The most distinctive residue at this site is a serine, the one that in carrier domains takes up the phosphopantetheine arm. The target was a carrier domain-containing protein from Paenibacillaceae, and the binder was an antibody Fv with a heavy and a light chain. Every statement about binding here came out of a model; nothing was measured.

Target sequence: MIQLTKEQEIMGFLRKTIANLTENPALEQELEDDQLIQQAGMDSVRIIKLIVEIELNYEIAFDDDELLTENFATLKVIGEQINQKLGVSL

Starting design: VH: EVQLVESGGGLVQPGGSLRLSCAASGFTYSRYGIHWVRQAPGKGLEWVAYINYKGDKKYYADSVKGRFTISADTSKNTAYLQMNSLRAEDTAVYYCARAGDIVYEGLIIMSPGRYWGQGTLVTVSS VL: DIQMTQSPSSLSASVGDRVTITCRASQSIGNDLAWYQQKPGKAPKLLIYSANMLYSGVPSRFSGSRSGTDFTLTISSLQPEDFATYYCQQYDIFPITFGQGTKVEIK

Folding the sequences together gives this model.
Amino acid sequence: MIQLTKEQEIMGFLRKTIANLTENPALEQELEDDQLIQQAGMDSVRIIKLIVEIELNYEIAFDDDELLTENFATLKVIGEQINQKLGVSL
Amino acid sequence: EVQLVESGGGLVQPGGSLRLSCAASGFTYSRYGIHWVRQAPGKGLEWVAYINYKGDKKYYADSVKGRFTISADTSKNTAYLQMNSLRAEDTAVYYCARAGDIVYEGLIIMSPGRYWGQGTLVTVSS
Amino acid sequence: DIQMTQSPSSLSASVGDRVTITCRASQSIGNDLAWYQQKPGKAPKLLIYSANMLYSGVPSRFSGSRSGTDFTLTISSLQPEDFATYYCQQYDIFPITFGQGTKVEIK
């Protein structure tokens, strides 16, 4: 049985969500943690949709000054943002 | 914990008015759009109205446009649905629901309704 | 306005059956489609968002899929607690619209 860390669970969610938003299933496995998601098909609108889905799934909210597309540039950065909000929300 | 509680339903004659309230509690942040969704007895769900969290964007179903007004009072964490010129076909359970949204370059990017109240019954009958 | 045509309107099935409910959008909505479960006298509960994303705490026997403007909710092995009415909802553009509902009855 393989146990997933909280970070691995967040990365899995992000990968599935981005694959869904881009309609590119291969990205779930092929998107790298430090790869720029805009180069993988995540335009500005899709990034906003990702933020909305993160807020839904984790029951968190980003402040207005955090809603810049460059603040969600890679899986690694997005994961750090989520972890920070979960600690603050808790 | 998050709770939504509707109130203000009741029996009213055709042509009358009612004001529904949707009181929110347990939210640690306020960035939610508010929807009213109704369900006539034995029927399906019908979306009625929406207001974004800033209160500056409002949308209505055609069936209620000009008769219903959605509003919010952030100081009370409460949304309202003012229903005027009520008709028999407005008889329904009215739910409020909250969903996250982000306004981006004039677009509203929405999530579906995560939080729902218990509903309040409005009966429009002679 | 986007019409959501849901079928069937009702079905009866036995515990353990695979149940499929479909919803068609009258125009493209991308993946902006949710599925709700509603039991009598209760508010709807979110099951699926973004066409195929399982909402937290929802049993894994529920799944969603999309092909173009056709959307499917599947219950892989029906349980007694799944007796309910199911609605699809598009949330791509206003006005927000729901399917007519599918009542699932346990034999």

Residues were numbered sequentially along each chain, not by an antibody scheme. The serine is target Ser44. Beside it, the starting heavy chain's long CDR-H3 lay along a greasy helix face formed by target Ile48, Ile51, Val52 and Leu56. Acids ringed that face: target Glu53, Glu55, Glu59, Asp63 and Asp64. The light chain covered target Asn20, Lys49 and Phe13. Each variant below was built on the incumbent, the best design up to that point.

## Variant 1: heavy I102M, heavy I109V, light M53V

Heavy Ile102 and Ile109, both in CDR-H3, lay against the greasy helix: Ile102 on target Ile48, Ile51, Val52 and Leu67, and Ile109 on target Ile48, Lys49 and Val52. Light Met53, in CDR-L2, covered target Phe13 and Lys16. All three were replaced together.

The variant was predicted to bind far more weakly, and the starting design remained the incumbent. Met102 kept all its neighbors, but Val109 lost target Val52, and Val53 came away from Phe13 and Lys16. The likely reason is lost bulk, since valine is smaller than either residue it replaced, though the three effects cannot be separated.

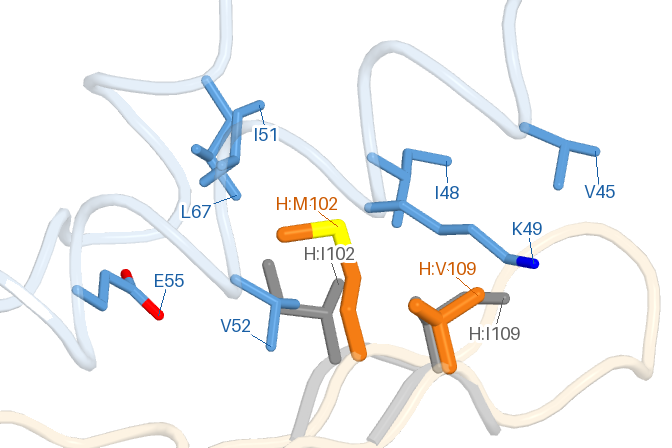
Heavy I102M and I109V beside target Ile48, Lys49, Ile51, Val52 and Leu67, with the old side chains gray, the new ones orange and the target's residues blue. In every panel, a dashed line is a polar contact in that particular model; the discussion ignores those that don't recur across predictions.

## Variant 2: light Y49E

Light Tyr49, a framework residue bordering CDR-L2, rested on target Glu53 and Leu56. This single replacement put an acid in its place.

Predicted affinity decreased. Glu49 sat close to target Glu53, and heavy Arg114 switched its salt bridge from target Glu59 to Glu53. Repulsion between like charges, together with the loss of an aromatic ring from Leu56, probably accounts for the drop. The incumbent was unchanged.

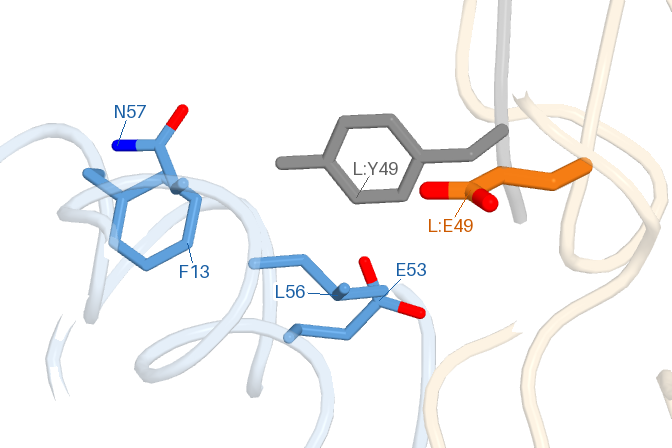
Light Y49E near target Glu53, Leu56 and Asn57.

## Variant 3: heavy Y29W, heavy Y104K, heavy S111N

Heavy Tyr29, in CDR-H1, lay on target Glu59, Ile60 and Ala61. In CDR-H3, Tyr104 covered target Ser44, Val45 and Ile48, and Ser111 touched target Leu56. The three replacements were made together.

This variant ranked lower in the predictions, and the incumbent stood. Trp29 kept its neighbors and added a hydrogen bond to the backbone of Glu59; Asn111 added one to the backbone of target Val52. Lys104, however, kept only Ile48. A charged, flexible chain is a plausible poor substitute for an aromatic ring there, but the grouping leaves the cause open.

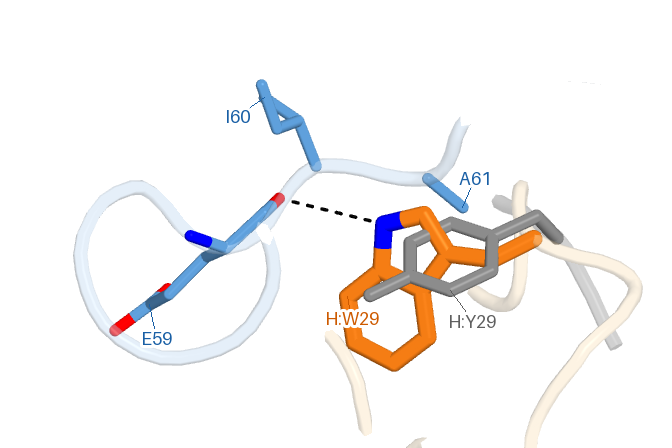
Heavy Y29W beside target Glu59, Ile60 and Ala61.

## Variant 4: light Y55L

Light Tyr55, in CDR-L2, rested on target Leu56 and formed a hydrogen bond with target Glu59. Leucine, the only replacement here, could keep the first contact but not the second.

The replacement was expected to help, and the variant became the incumbent, carrying Leu55 forward. Leu55 still lay against Leu56. Heavy Arg114 now formed hydrogen bonds to the backbone of target Leu56 and Asn57 and lay along Glu59. One inference is that a purely greasy side chain suits Leu56 well, while Glu59 still had the arginine as a partner.

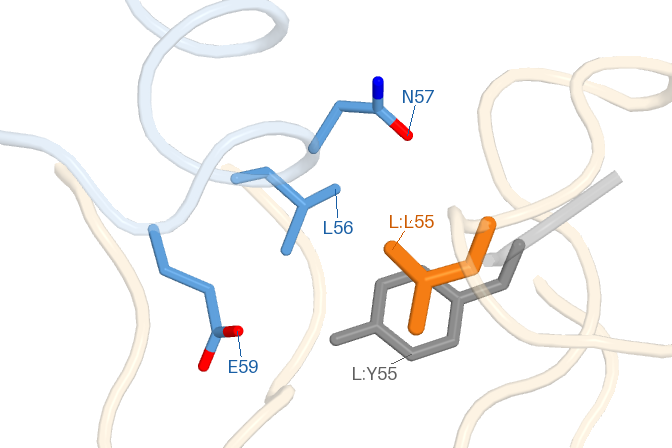
Light Y55L beside target Leu56, Asn57 and Glu59.

## Variant 5: heavy Y29K, heavy R31K, heavy I109L

In the new incumbent, heavy Tyr29 lay on target Asp63. Heavy Arg31, also in CDR-H1, made salt bridges with target Glu55 and Asp64 and a hydrogen bond to the backbone of Phe62. Heavy Ile109 touched target Ile48 and Lys49. All three changed at once.

Predicted affinity was about level, so the incumbent was kept. Lys29 moved onto target Ile60 and Ala61. Lys31 kept the Phe62 bond but lost both salt bridges, while unchanged heavy Lys54 picked up Asp64. Leu109 held its neighbors and reached target Val45. Positive charge stayed near the acids and grease stayed on the helix, which may be why little changed.

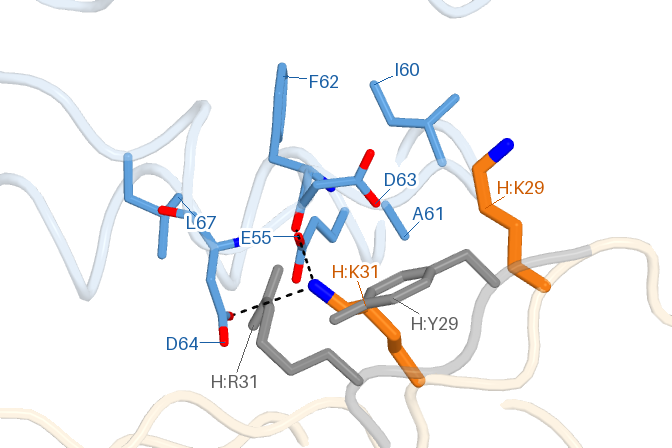
Heavy R31K and Y29K among target Glu55, Ile60, Ala61, Phe62, Asp63 and Asp64.

## Variant 6: heavy V103E

Heavy Val103 sat in CDR-H3 between two residues that touched the target, but it had no lasting contact of its own. Glutamate replaced it, alone.

The predictions placed this variant level with the incumbent, which stayed in place. Glu103 found no target partner either, and light Leu55 lost its contact with target Leu56. A side chain that does not meet the target has little direct say in binding, which fits the flat result.

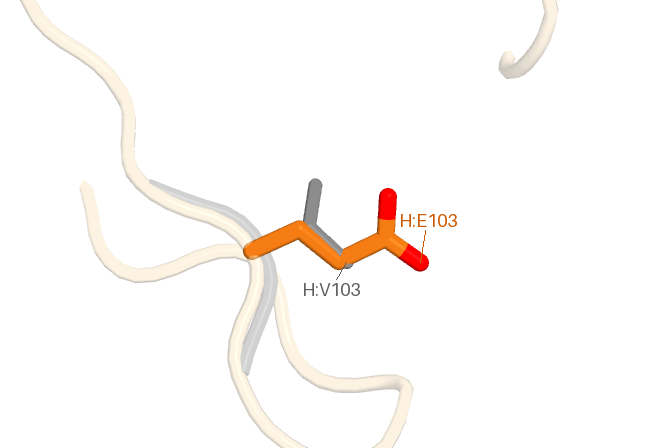
Heavy V103E, with no target residue close enough to be drawn.

## Variant 7: heavy I109P

Heavy Ile109, in CDR-H3, still lay on target Ile48 and Lys49. Here proline replaced it, with nothing else altered.

The variant was predicted to bind far more weakly, and the incumbent held. Pro109 touched the same two target residues, so its direct contacts do not explain the size of the drop. Elsewhere, heavy Tyr53 lost its hydrogen bond to target Asp64, and light Leu55 came away from Leu56. Proline's rigid ring may have disturbed the loop's shape, but that is only an inference.

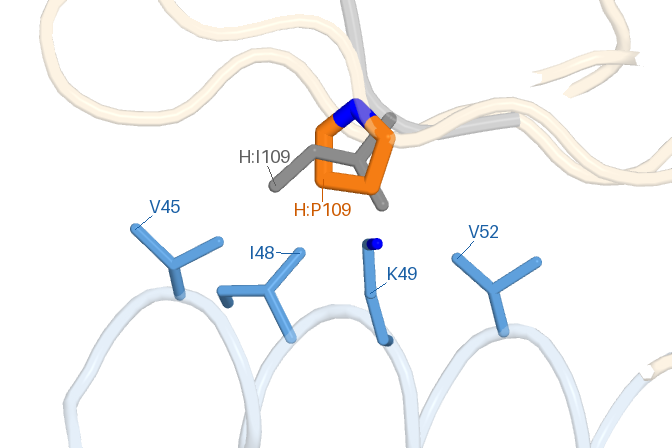
Heavy I109P beside target Val45, Ile48, Lys49 and Val52.

## Variant 8: light N52A

Light Asn52, in CDR-L2, formed a hydrogen bond with target Asn20. Alanine, the sole replacement, removed the group that made it.

Predicted affinity increased, and Ala52 was carried forward in a new incumbent. Ala52 itself had only a glancing contact with Asn20. Light Ser50 gained a hydrogen bond to that residue and light Met53 settled against it, while light Asn31 lost its own bond there. Perhaps the Asn52 bond had been worth little beyond the cost of stripping water from a polar side chain.

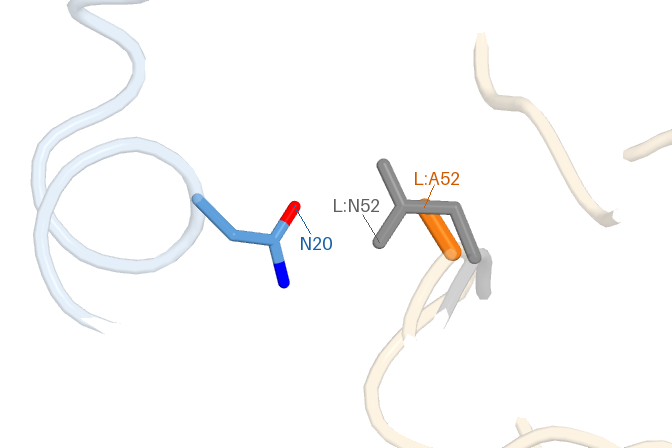
Light N52A beside target Asn20.

## Variant 9: heavy S111R, heavy P112L, light D32L

Heavy Ser111 and Pro112, neighbors in CDR-H3, both touched target Leu56. Light Asp32, in CDR-L1, made a salt bridge with target Lys49. The three were replaced together by a large cation and two leucines.

This combination was expected to hurt badly, leaving the incumbent as it was. The model did not settle on a reliable placement of the binder, so no new contacts can be read and the structure does not explain the result. The variant did give up the acid facing Lys49, but nothing isolates that loss from the other two changes.

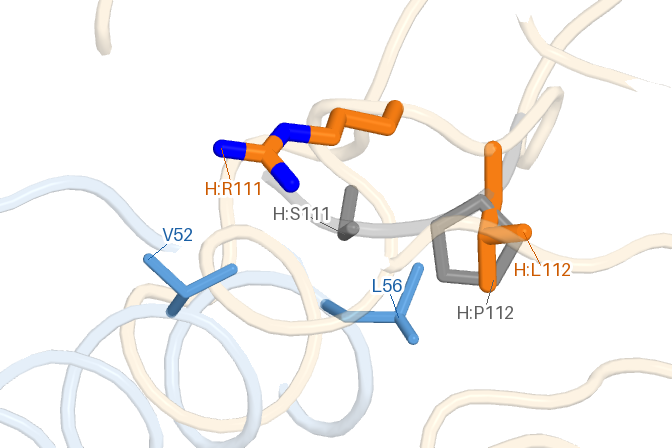
Heavy S111R and P112L near target Val52 and Leu56, with the variant laid onto the earlier design's pose.

## Variant 10: heavy R114I

Heavy Arg114, near the end of CDR-H3, did several jobs at once: a salt bridge with target Glu59, hydrogen bonds to the backbone of Leu56 and Asn57, and contact along Leu56 and Glu59. Isoleucine replaced it, alone.

The variant ranked lower in the predictions, and the incumbent remained. Ile114 still lay on Leu56 and Glu59, but the salt bridge and hydrogen bonds were gone. An uncharged side chain cannot answer an acid, and this single replacement ties the predicted loss to that position.

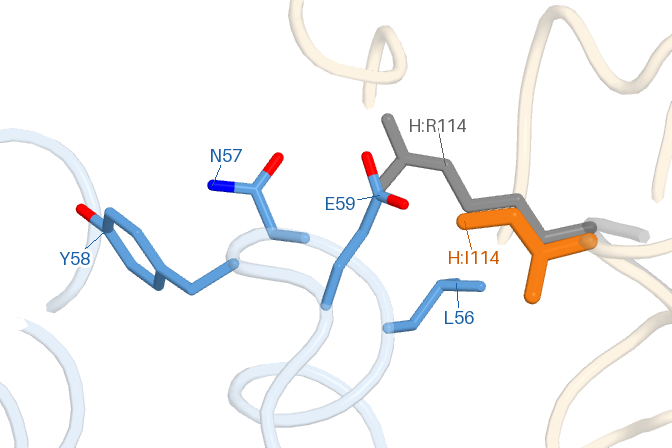
Heavy R114I beside target Leu56, Asn57 and Glu59.

## Variant 11: heavy T28I, heavy S30R, heavy G100P

Heavy Thr28 and Ser30, in CDR-H1, had no steady partner on the target. Heavy Gly100, early in CDR-H3, only grazed target Val52. All three were replaced in one step.

The variant was predicted to bind more tightly and became the incumbent, with Ile28, Arg30 and Pro100 carried forward. Ile28 lay on target Glu59 and Ile60, Arg30 made a salt bridge with target Asp63, and Pro100 rested on target Glu55 and Leu56. Three idle positions had become contacts with matching chemistry, a likely reason for the gain, though how it divided among them is unknown.

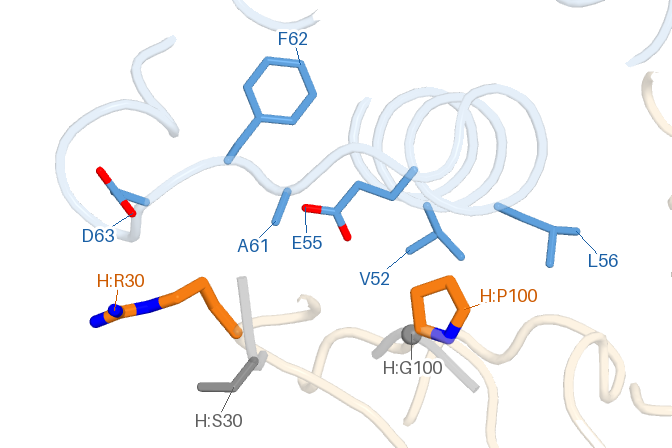
Heavy G100P and S30R among target Val52, Glu55, Leu56 and Asp63.

## Variant 12: heavy P100V, heavy S111I, light D32T

This variant replaced the newly placed heavy Pro100, which lay on target Glu55 and Leu56. It also replaced heavy Ser111, on target Leu56, and light Asp32, paired with target Lys49.

Predicted affinity decreased, and the incumbent was retained. Val100 and Ile111 actually touched more of the helix, both reaching target Val52. Thr32, though, left Lys49 without its salt bridge, and heavy Ile28 lost Glu59 and Ile60. The missing acid is a reasonable suspect, but the three replacements were not tested apart.

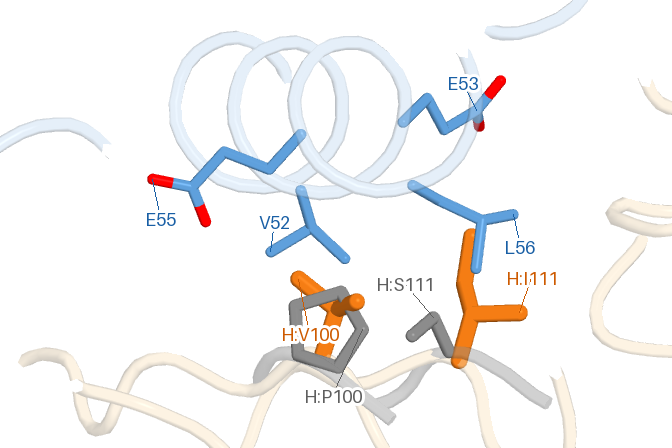
Heavy P100V and S111I beside target Val52, Glu53, Glu55 and Leu56.

## Variant 13: light S56D

Light Ser56, at the end of CDR-L2, held target Asn57 through a hydrogen bond from its own backbone. Aspartate was the only replacement.

No real change in affinity was predicted, and the incumbent stayed. Asp56 kept the backbone hydrogen bond and added side-chain contact with Asn57. Since the main link did not depend on the side chain, a level result is unsurprising.

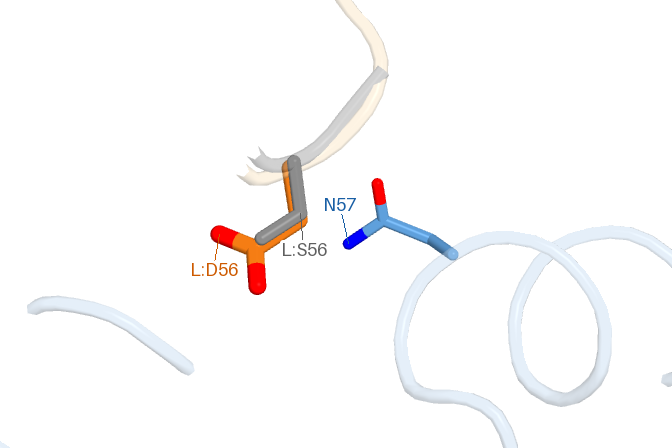
Light S56D beside target Asn57.

## Variant 14: heavy R31K, heavy R114Y, light D32I

Three charged residues changed together. Heavy Arg31 bridged target Glu55 and Asp64, bonded to the backbone of Phe62 and touched Leu67. Heavy Arg114 bridged Glu59 and bonded to the backbone of Leu56 and Asn57. Light Asp32 bridged Lys49.

The variant was predicted to bind more weakly, so the incumbent was not displaced. Lys31 made a salt bridge with target Asp63 instead and kept the Phe62 bond. Tyr114 kept Leu56 and formed a hydrogen bond with Glu59, but no salt bridge. Ile32 only brushed Lys49. Fewer matched charges probably mattered, with the blame undivided.

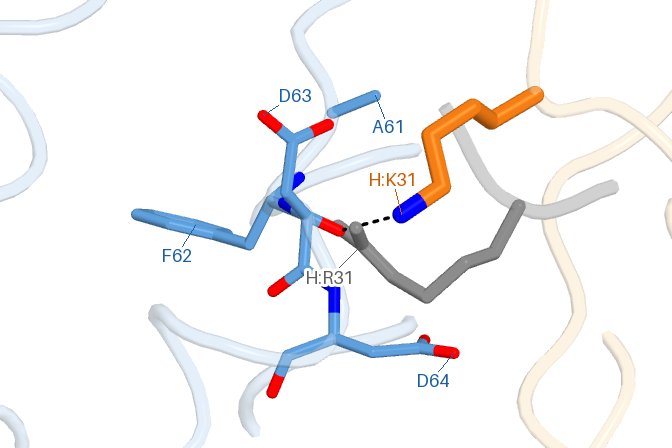
Heavy R31K near target Ala61, Phe62, Asp63 and Asp64, with the old binder laid onto the new pose.

## Variant 15: heavy Y104R, light N31S, light Y49S

Heavy Tyr104 covered target Ser44, Val45 and Ile48. Light Asn31, in CDR-L1, formed hydrogen bonds with target Asn20, including its backbone. Light Tyr49 rested on target Glu53 and Leu56. All three were replaced.

The model expected this combination to hurt, and the incumbent stood. Arg104 kept only Ile48, Ser31 hardly met Asn20, and Ser49 exchanged its broad contact for a hydrogen bond with Glu53. The loss of two aromatic rings from greasy surface offers a plausible reason, though not an isolated one.

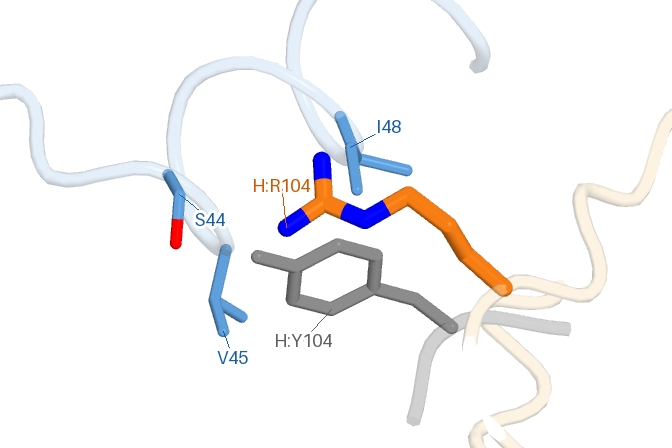
Heavy Y104R beside target Ser44, Val45 and Ile48.

## Variant 16: light A52Y

Light Ala52, carried forward from the earlier N52A, had only a glancing contact with target Asn20. Tyrosine replaced it, alone.

Predicted affinity held steady, and so did the incumbent. Tyr52 lay against Asn20, but the added contact brought no predicted benefit. This edge of the interface apparently had room for a ring without much need of one.

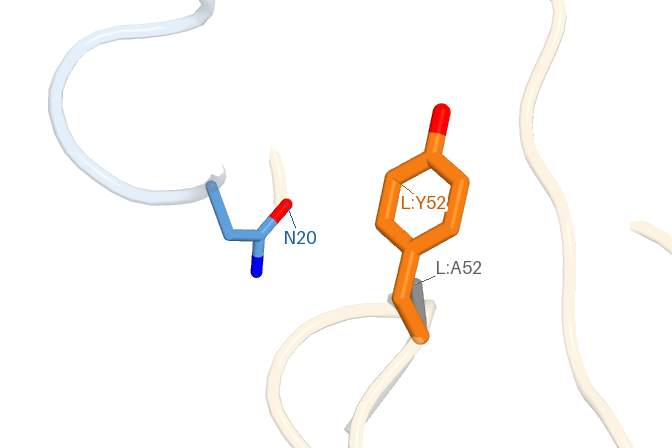
Light A52Y beside target Asn20.

## Variant 17: heavy D101E, heavy S111A, light A52S

Heavy Asp101, in CDR-H3, just reached target Val52. Heavy Ser111 touched target Leu56, and light Ala52 sat by target Asn20. The three replacements were all modest in size.

The variant ranked about level in the predictions, and the incumbent was kept. Glu101 behaved like Asp101, and Ala111 still touched Leu56. Ser52 formed a hydrogen bond with Asn20, while heavy Pro112 lost Leu56. Small, similar side chains probably left the interface much as it was.

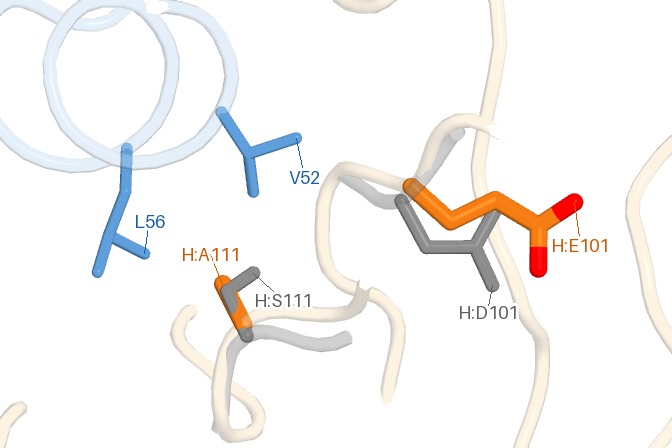
Heavy S111A and D101E beside target Val52 and Leu56.

## The final design

The overall best was the incumbent set by variant 11. It carried heavy T28I, S30R and G100P with light N52A and Y55L, and was predicted to bind far more tightly than the starting design.

Final design: VH: EVQLVESGGGLVQPGGSLRLSCAASGFIYRRYGIHWVRQAPGKGLEWVAYINYKGDKKYYADSVKGRFTISADTSKNTAYLQMNSLRAEDTAVYYCARAPDIVYEGLIIMSPGRYWGQGTLVTVSS VL: DIQMTQSPSSLSASVGDRVTITCRASQSIGNDLAWYQQKPGKAPKLLIYSAAMLLSGVPSRFSGSRSGTDFTLTISSLQPEDFATYYCQQYDIFPITFGQGTKVEIK

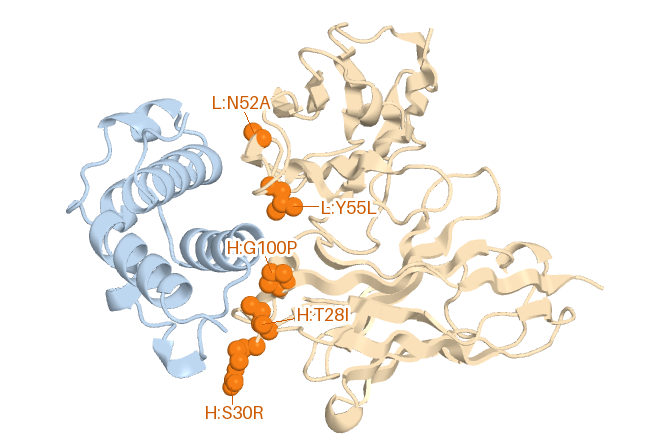
The whole final complex, with the target pale blue, the binder pale orange, and the side chains that differ from the start shown as orange spheres.

## What this target wants from a binder

The predictions favored a greasy CDR-H3 laid along target Ile48, Val52 and Leu56. Heavy 109 needed a branched, greasy side chain: isoleucine served, leucine was tolerated in company, and proline alone was strongly disfavored. Heavy 104, next to Ser44, appeared to want its tyrosine, since lysine and arginine both came with losses, though never alone. Heavy 111 seemed best kept small: alanine appeared in a level variant, while larger residues appeared only in weaker ones.

The acidic rim called for positive charge. Heavy Arg114 was the clearest case, because isoleucine alone weakened predicted binding. Heavy Arg31 tolerated lysine in one combination but not in another, and Arg30 arrived as part of a helpful trio with Ile28 and Pro100. An acid near Glu53 was best avoided, as light Y49E showed on its own; tyrosine was the favored residue there.

On the light chain, leucine at 55 suited Leu56. Position 52 did better with alanine than asparagine, and neither tyrosine nor, in company, serine improved on it. Asp32 probably matters as the partner of Lys49, since every variant that lost it was predicted to be weaker, but it was never changed alone. Heavy 103 and light 56 each accepted an acid with little predicted effect, which leaves them open to change for other reasons.